Student: The target is a DUF4326 domain-containing protein from Leifsonia, or possibly one domain of it.

Target sequence: MLARYPCPYPSEEHPHHVQLSRRAGWRKPENTVVVARPSKWGNPFPLSEYGRDHAIAAFRAMLEDPSTRAALEYPEPEEIREELAGKNLACWCPLDQPCHADVLLEAANGGANED

Starting minibinder: QLSEREKLRIAAEKLERFERILAKRGKSPKYRRLLKPLKFFAIQFRKGKFLYEHFKFFEKNVKRVQ

Computed backbone of the complex, before any changes:
């Protein structure tokens, strides 16, 4: 019988948005999933040409609509919860700016809080 | 001064043109990034949702091809 090692994820910290960096010595934290393109978790709507607010609004609308989610081949809500719940989500967006990672945090962790 | 019906017809014709252009040129890195946004727009348009900001985005980015 294998003893289960306690999860290293701090129980007091809520899952949060992490900013990726290219600085020498920077490393992605443990318990963190990259959600920037080309990852399957990426936002298919380009921020620079669409405008940040419009790109995030489109991402949220796509995620909430099964027909567009399927057509764009984005992971299903069950997969989002299974793979991203309890995880920090990393993207290039500055932490003081809205990001599709915030939408994914809601989607992955909101269902985990339901009774 | 165009009626609401004529505005939607014109938008539908432009959407079809964007789809044809991207079907031919979607392999390029520039147009590849537009494929999923266009698919989303087209689905919403068929549901009766005209997303003006998305439409302007395509007019700007697809028209740049001479």
């Amino acid at each position: 019988m294998l003893a289960r090692y306690p999860c290293p994820y701090p129980s007091e910290e809520h899952p949060h948005h992490v900013q990726l960096s290219r600085r020498a010595g920077w490393r992605k934290p443990e318990n963190t999933v990259v959600v920037a393109r080309p990852s399957k978790w990426g936002n298919p709507f380009p921020l620079s040409e669409y405008g940040r607010d419009h790109a995030i609004a489109a991402f949220r609308a796509m995620l909430e609509d099964p027909s567009t989610r399927a057509a764009l081949e984005y992971p299903e809500p069950e997969e989002i919860r299974e793979e991203l719940a309890g995880k920090n989500l990393a993207c290039w967006c500055p932490l003081d700016q809205p990001c599709h990672a915030d939408v994914l945090l809601e989607a992955a962790n909101g269902g985990a809080n339901e009774d | 001064q165009l009626s609401e019906r004529e505005k939607l017809r014109i938008a539908a014709e432009k959407l079809e043109r964007f789809e044809r252009i991207l079907a031919k040129r979607g392999k390029s890195p520039k147009y590849r990034r537009l494929l999923k946004p266009l698919k989303f727009f087209a689905i919403q348009f068929r549901k009766g949702k005209f997303l003006y900001e998305h439409f302007k985005f395509f007019e700007k980015n697809v028209k740049r091809v001479q």

Tutor: Every structure here is a computed model of target and binder, and every binding outcome is a prediction drawn from those models.

Student: What does the first trial, R33A/Q44M/E53L, do to the binder?

Tutor: It ranks far lower than the starting design, with no reliable bound model. In the parent, R33 rests on target P46 and forms a salt bridge with target E49, E53 lies against target H54, and Q44 only grazes target D65 and T68. All three lose their polar groups together, so none can be singled out.

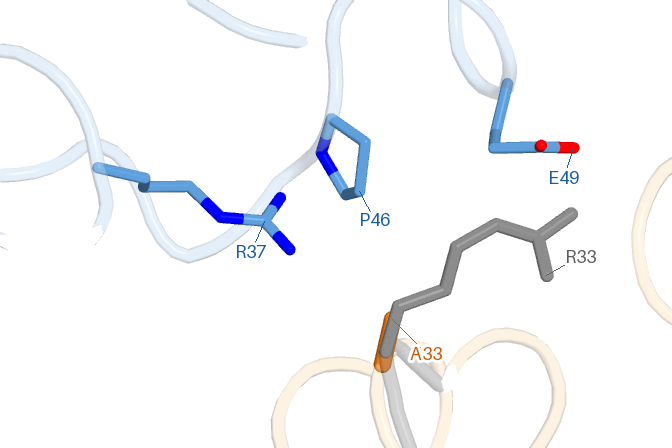
R33A is shown near target R37, P46 and E49, with the old side chain gray, the new one orange and target residues blue. Only one of the repeated predictions is pictured each time, with dashes for its possible hydrogen bonds; the text follows the consensus of the predictions, so the two can differ.

Student: What about R46E/H54F?

Tutor: The pair is predicted to be very damaging, and the binder's placement becomes uncertain. Binder H54 hydrogen-bonds to target Y50, which phenylalanine cannot do. Binder R46 has no lasting target contact, though glutamate reverses its charge. This trial cannot separate the two effects. The starting design remains the parent.

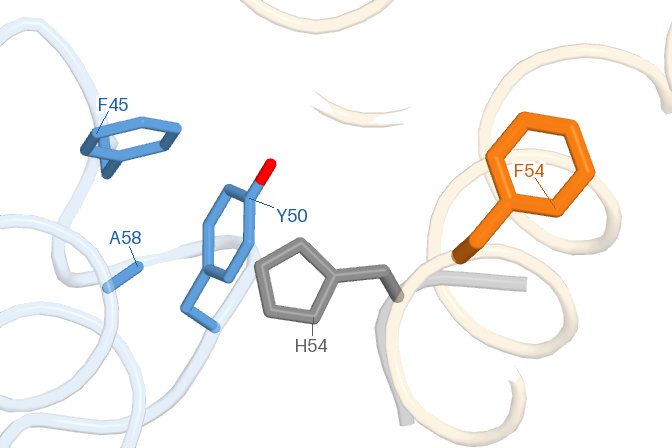
H54F is shown with target F45, Y50 and A58.

Student: And F40V on its own?

Tutor: It comes out far behind in the prediction, without a dependable complex. F40, on the binder's second helix, sits in a largely hydrophobic patch made of target F45, A58, A61, M62, T68 and L72. Valine is probably too small to fill that space.

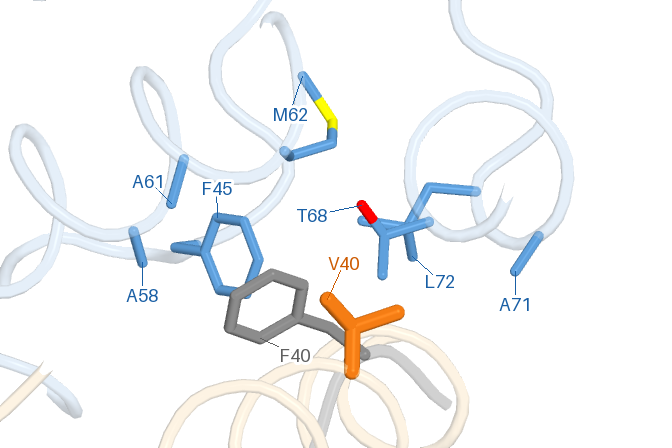
F40V is shown among target F45, A58, A61, M62, T68, A71 and L72.

Student: How does R33K/K39S fare?

Tutor: It is far inferior by the score and has no convincing bound arrangement. Lysine keeps the positive charge that pairs with target E49, and binder K39 only brushes target A71 and L72, so the contacts do not explain so large a drop.

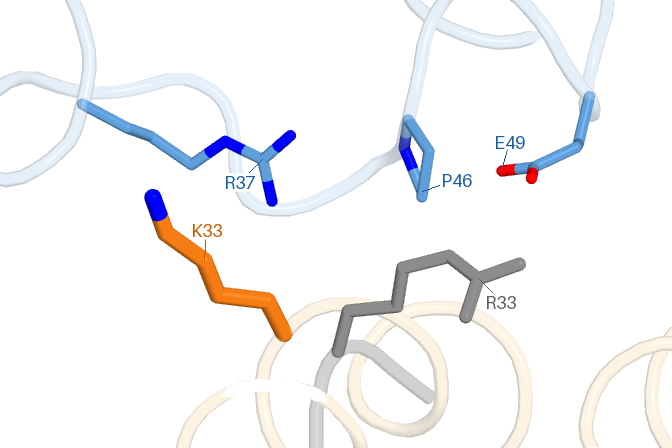
R33K, laid onto the parent's pose, is shown near target R37, P46 and E49.

Student: What happens with K36I?

Tutor: This substitution is predicted to be very harmful, leaving the binding mode unresolved. K36 lies against target P44 and L72 and hydrogen-bonds to the backbone of L72. Isoleucine offers a greasy surface, but it is shorter and has no donor at its tip, which may be what this site needs.

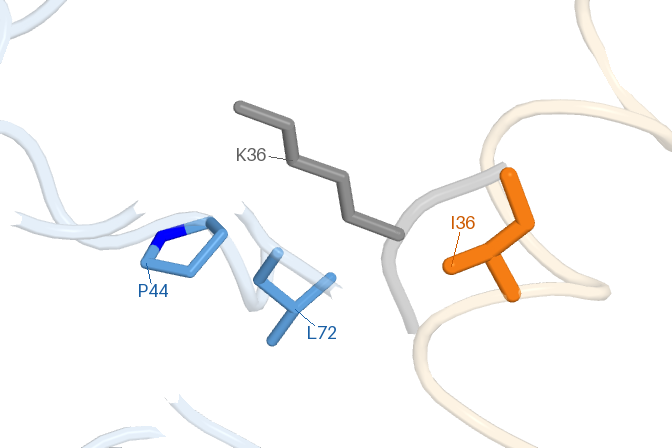
K36I is shown beside target P44 and L72.

Student: And R33I/F57K?

Tutor: That ranks far lower, again with no trustworthy complex. Isoleucine cannot keep R33's salt bridge, while lysine puts a charge where F57, on the binder's third helix, lies against target E49 and Y50. Either could be responsible.

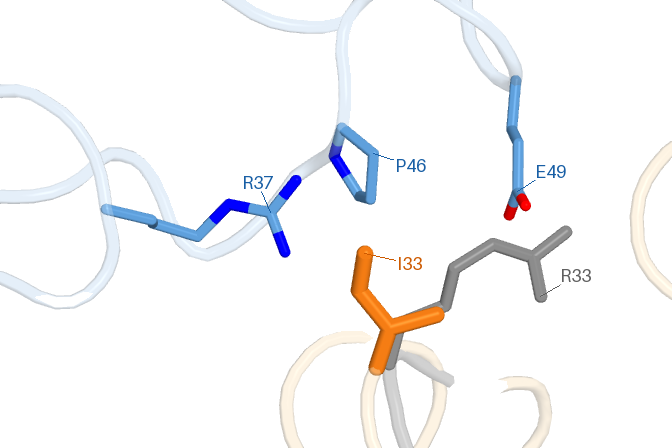
R33I is shown near target R37, P46 and E49.

Student: What does R33Y do alone?

Tutor: It is predicted to be tolerated, ranking about level with the parent, and is not carried forward. Tyrosine keeps the contact with target P46 but loses the salt bridge to E49. That bridge therefore seems dispensable, at least when a large side chain still covers the proline.

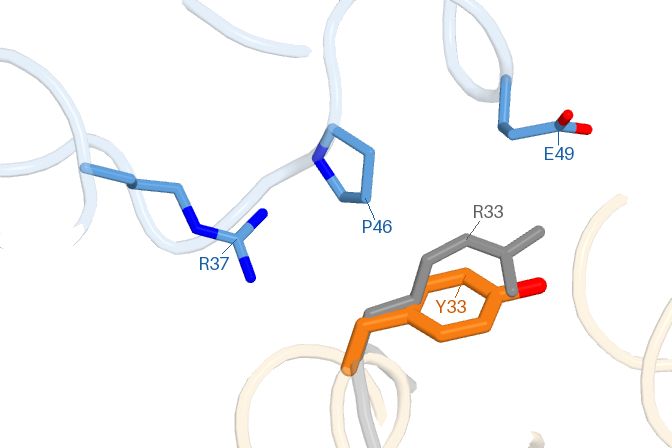
R33Y is shown near target R37, P46 and E49.

Student: How about F40L/K47R/E53G?

Tutor: The combination falls far behind in the prediction and cannot be placed reliably. Leucine removes the ring from the hydrophobic patch. Arginine reshapes position 47, where lysine forms a salt bridge with target D65 and a hydrogen bond with S67. Glycine removes the side chain touching target H54 and may loosen the helix. Their shares are unknown.

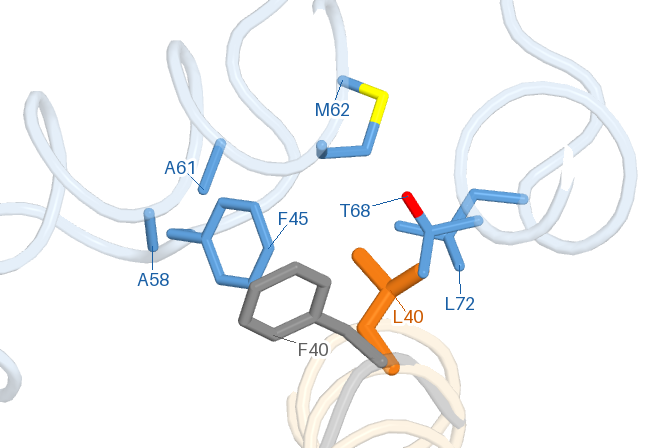
F40L, laid onto the parent's pose, is shown among target F45, A58, A61, M62, T68 and L72.

Student: What about Q44R?

Tutor: By the score it is far inferior, with no settled binding mode. Q44 makes only glancing contact with target D65 and T68. Arginine might seem a good partner for that aspartate, and the contacts do not explain the result. Crowding by the larger side chain is one guess.

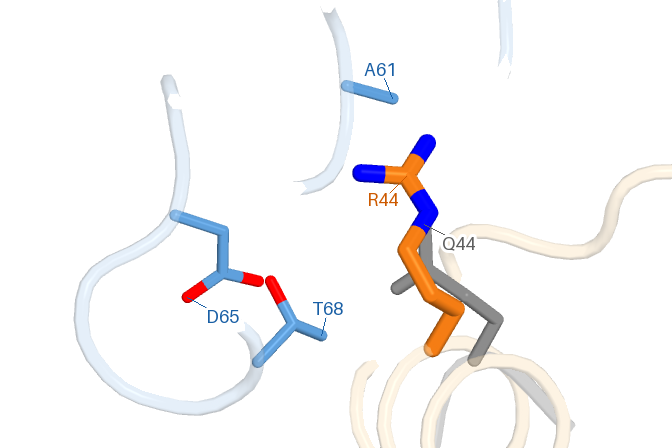
Q44R is shown near target A61, D65 and T68.

Student: And K36E/F58L?

Tutor: These are predicted to be very damaging together, and no dependable complex emerges. Glutamate cannot donate K36's hydrogen bond to the target backbone, which fits the K36I result. Binder F58 hardly reaches target Y50, but its replacement could still contribute.

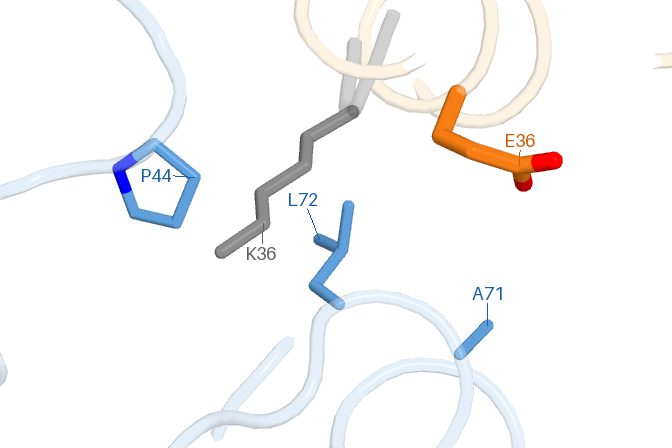
K36E is shown near target P44, A71 and L72.

Student: What comes of P37L/F57Y?

Tutor: It ranks plainly lower, so the parent stays. Binder P37 touches target F45 and Y50, whereas leucine touches only F45. Y57 keeps the old contacts with target E49 and Y50.

The neighbors shift too. Binder K36 trades target P44 and the L72 backbone for a salt bridge with E73, and binder I43 gains target S67. Binder H54 moves its hydrogen bond from Y50 to the backbone of the target's own H54. A looser hold on Y50 may be the cost.

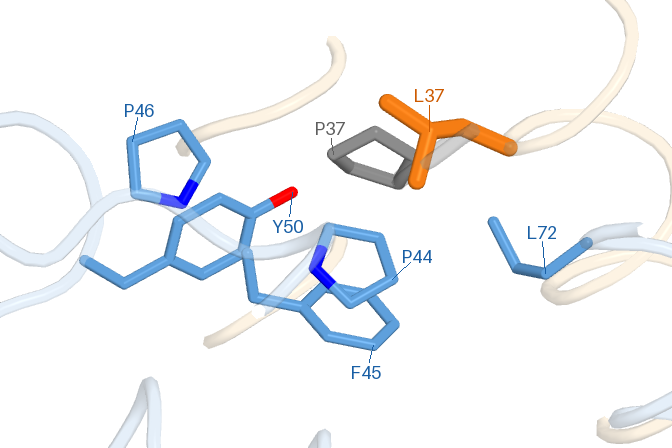
P37L is shown with target P44, F45, P46, Y50 and L72.

Student: How does K36R/P37I/H54F do?

Tutor: It comes out plainly ahead in the prediction and becomes the parent. R36 gives up target P44 and the backbone hydrogen bond, but lies along L72 and E73 and forms a salt bridge with E73. I37 keeps both target F45 and Y50. F54 loses the hydrogen bond to Y50 but nestles among target F45, Y50, H54 and A58, a ring-rich surface that plausibly suits phenylalanine.

Elsewhere, binder I43 gains target S67 and binder N61 gains E49, while binder F57 moves from E49 to target H54, which binder E53 leaves. No single substitution can take the credit. H54F also appeared in the far lower-ranked R46E/H54F, so its company evidently matters.

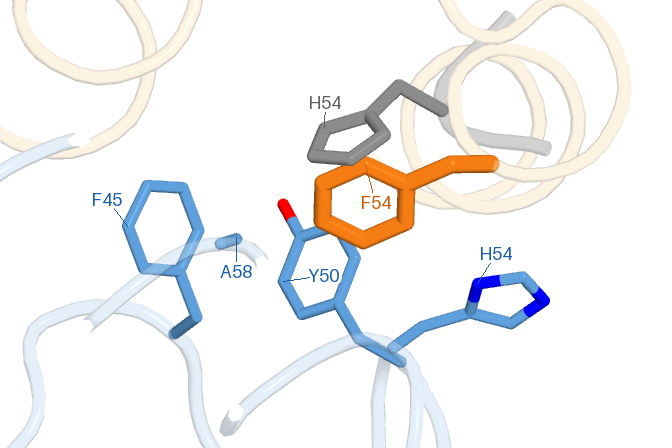
H54F is shown among target F45, Y50, H54 and A58.

Student: What about F57L?

Tutor: It is predicted to be clearly advantageous and joins the parent. Leucine touches target Y50 and H54, just as phenylalanine does, so the contacts alone do not explain the gain. A smaller nonpolar side chain may fit more comfortably beside those rings.

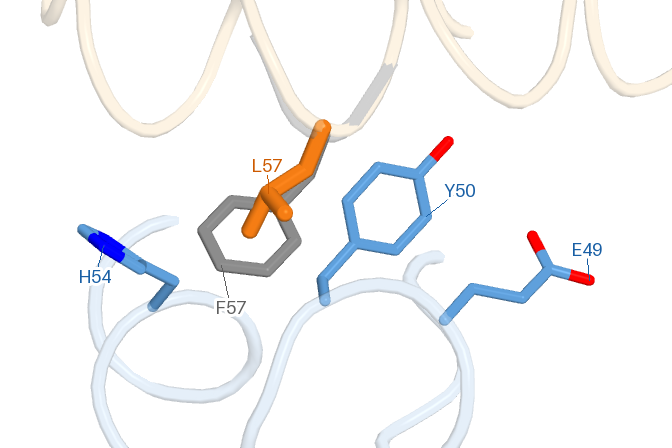
F57L is shown with target E49, Y50 and H54.

Student: And S28T?

Tutor: It is predicted to be harmless, ranking about the same, and is not kept. Position 28 is in a binder loop, where neither serine nor threonine makes lasting contact with the target.

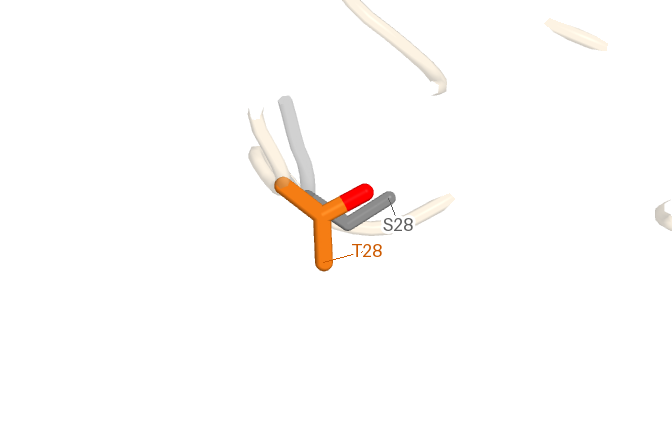
S28T is shown with no target residue close enough to draw.

Student: What does F40R/I43V/F58L do?

Tutor: It ranks far lower, with no credible bound model. Arginine brings a charge to F40's hydrophobic patch, valine shortens the side chain lying on target S67 and T68, and leucine replaces a ring that just skims target Y50. Burying a charge is a likely culprit, but it is not isolated here.

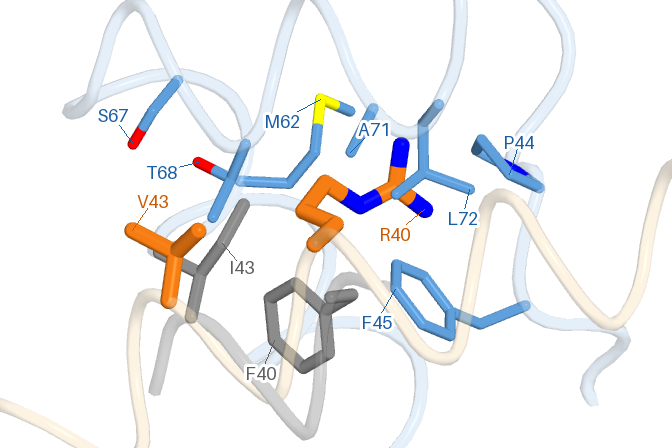
F40R and I43V, laid onto the parent's pose, are shown with target P44, F45, M62, S67, T68, A71 and L72.

Student: How about R36L?

Tutor: It is predicted to be very harmful, and the binder's position becomes unclear. R36 stretches along target L72 to the acidic E73. Leucine has neither that reach nor the charge. Taken with the isoleucine and glutamate variants, this suggests that position 36 needs a long, basic side chain.

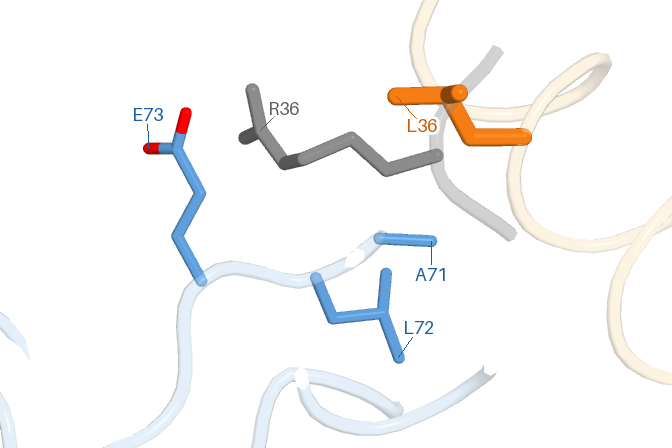
R36L is shown near target A71, L72 and E73.

Student: And G26P/F40Y?

Tutor: This pair is plainly superior by the score and is kept. Y40 retains phenylalanine's contacts with target F45, A58, M62, T68 and L72, so the patch accepts either ring. Position 26 has no lasting target contact before or after, though proline may stiffen its loop. The contacts do not show which substitution brings the gain.

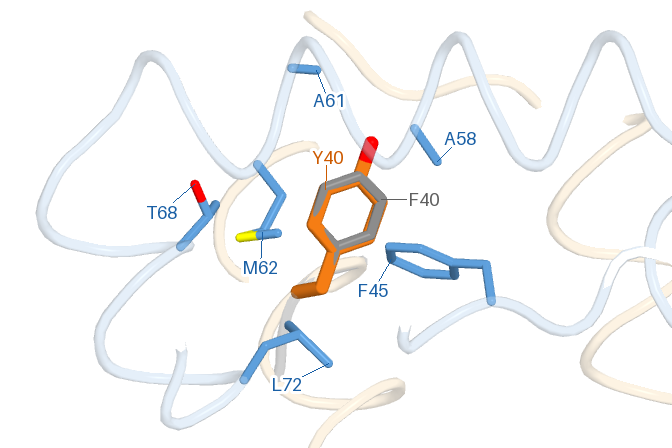
F40Y is shown among target F45, A58, A61, M62, T68 and L72.

Student: Which design is best overall?

Tutor: The one carrying G26P/K36R/P37I/F40Y/H54F/F57L. It ranks far higher than the start, and its interface is modeled with confidence.

Final sequence: QLSEREKLRIAAEKLERFERILAKRPKSPKYRRLLRILKYFAIQFRKGKFLYEFFKLFEKNVKRVQ

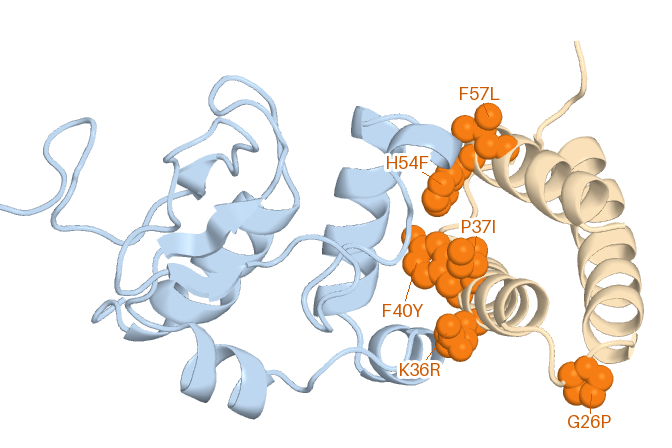
The whole final complex is shown with the target pale blue, the binder pale orange and the side chains that differ from the start as orange spheres.

Student: So what does this target want from a binder?

Tutor: The predictions favor a hydrophobic center with polar edges. Binder position 40 does best with an aromatic ring against target F45, A58, M62, T68 and L72. Around target Y50, the favored set is I37, F54 and L57, though only the leucine's benefit is isolated. Binder I43 covers target S67 and T68.

At the edges, the predictions favor lysine or arginine at position 36, beside target L72. In the final model, binder K47 pairs with target D65 and S67, and binder N61 hydrogen-bonds to target E49 and Y50, though neither is tested alone. Binder R33 pairs with E49 but sits near the like charge of target R37, and tyrosine does about as well there in the starting design.

They argue against valine at 40, aliphatic residues at 36 and arginine at 44. Leucine or arginine at 40 and glutamate at 36 also look unfavorable, though that evidence comes only from combined substitutions.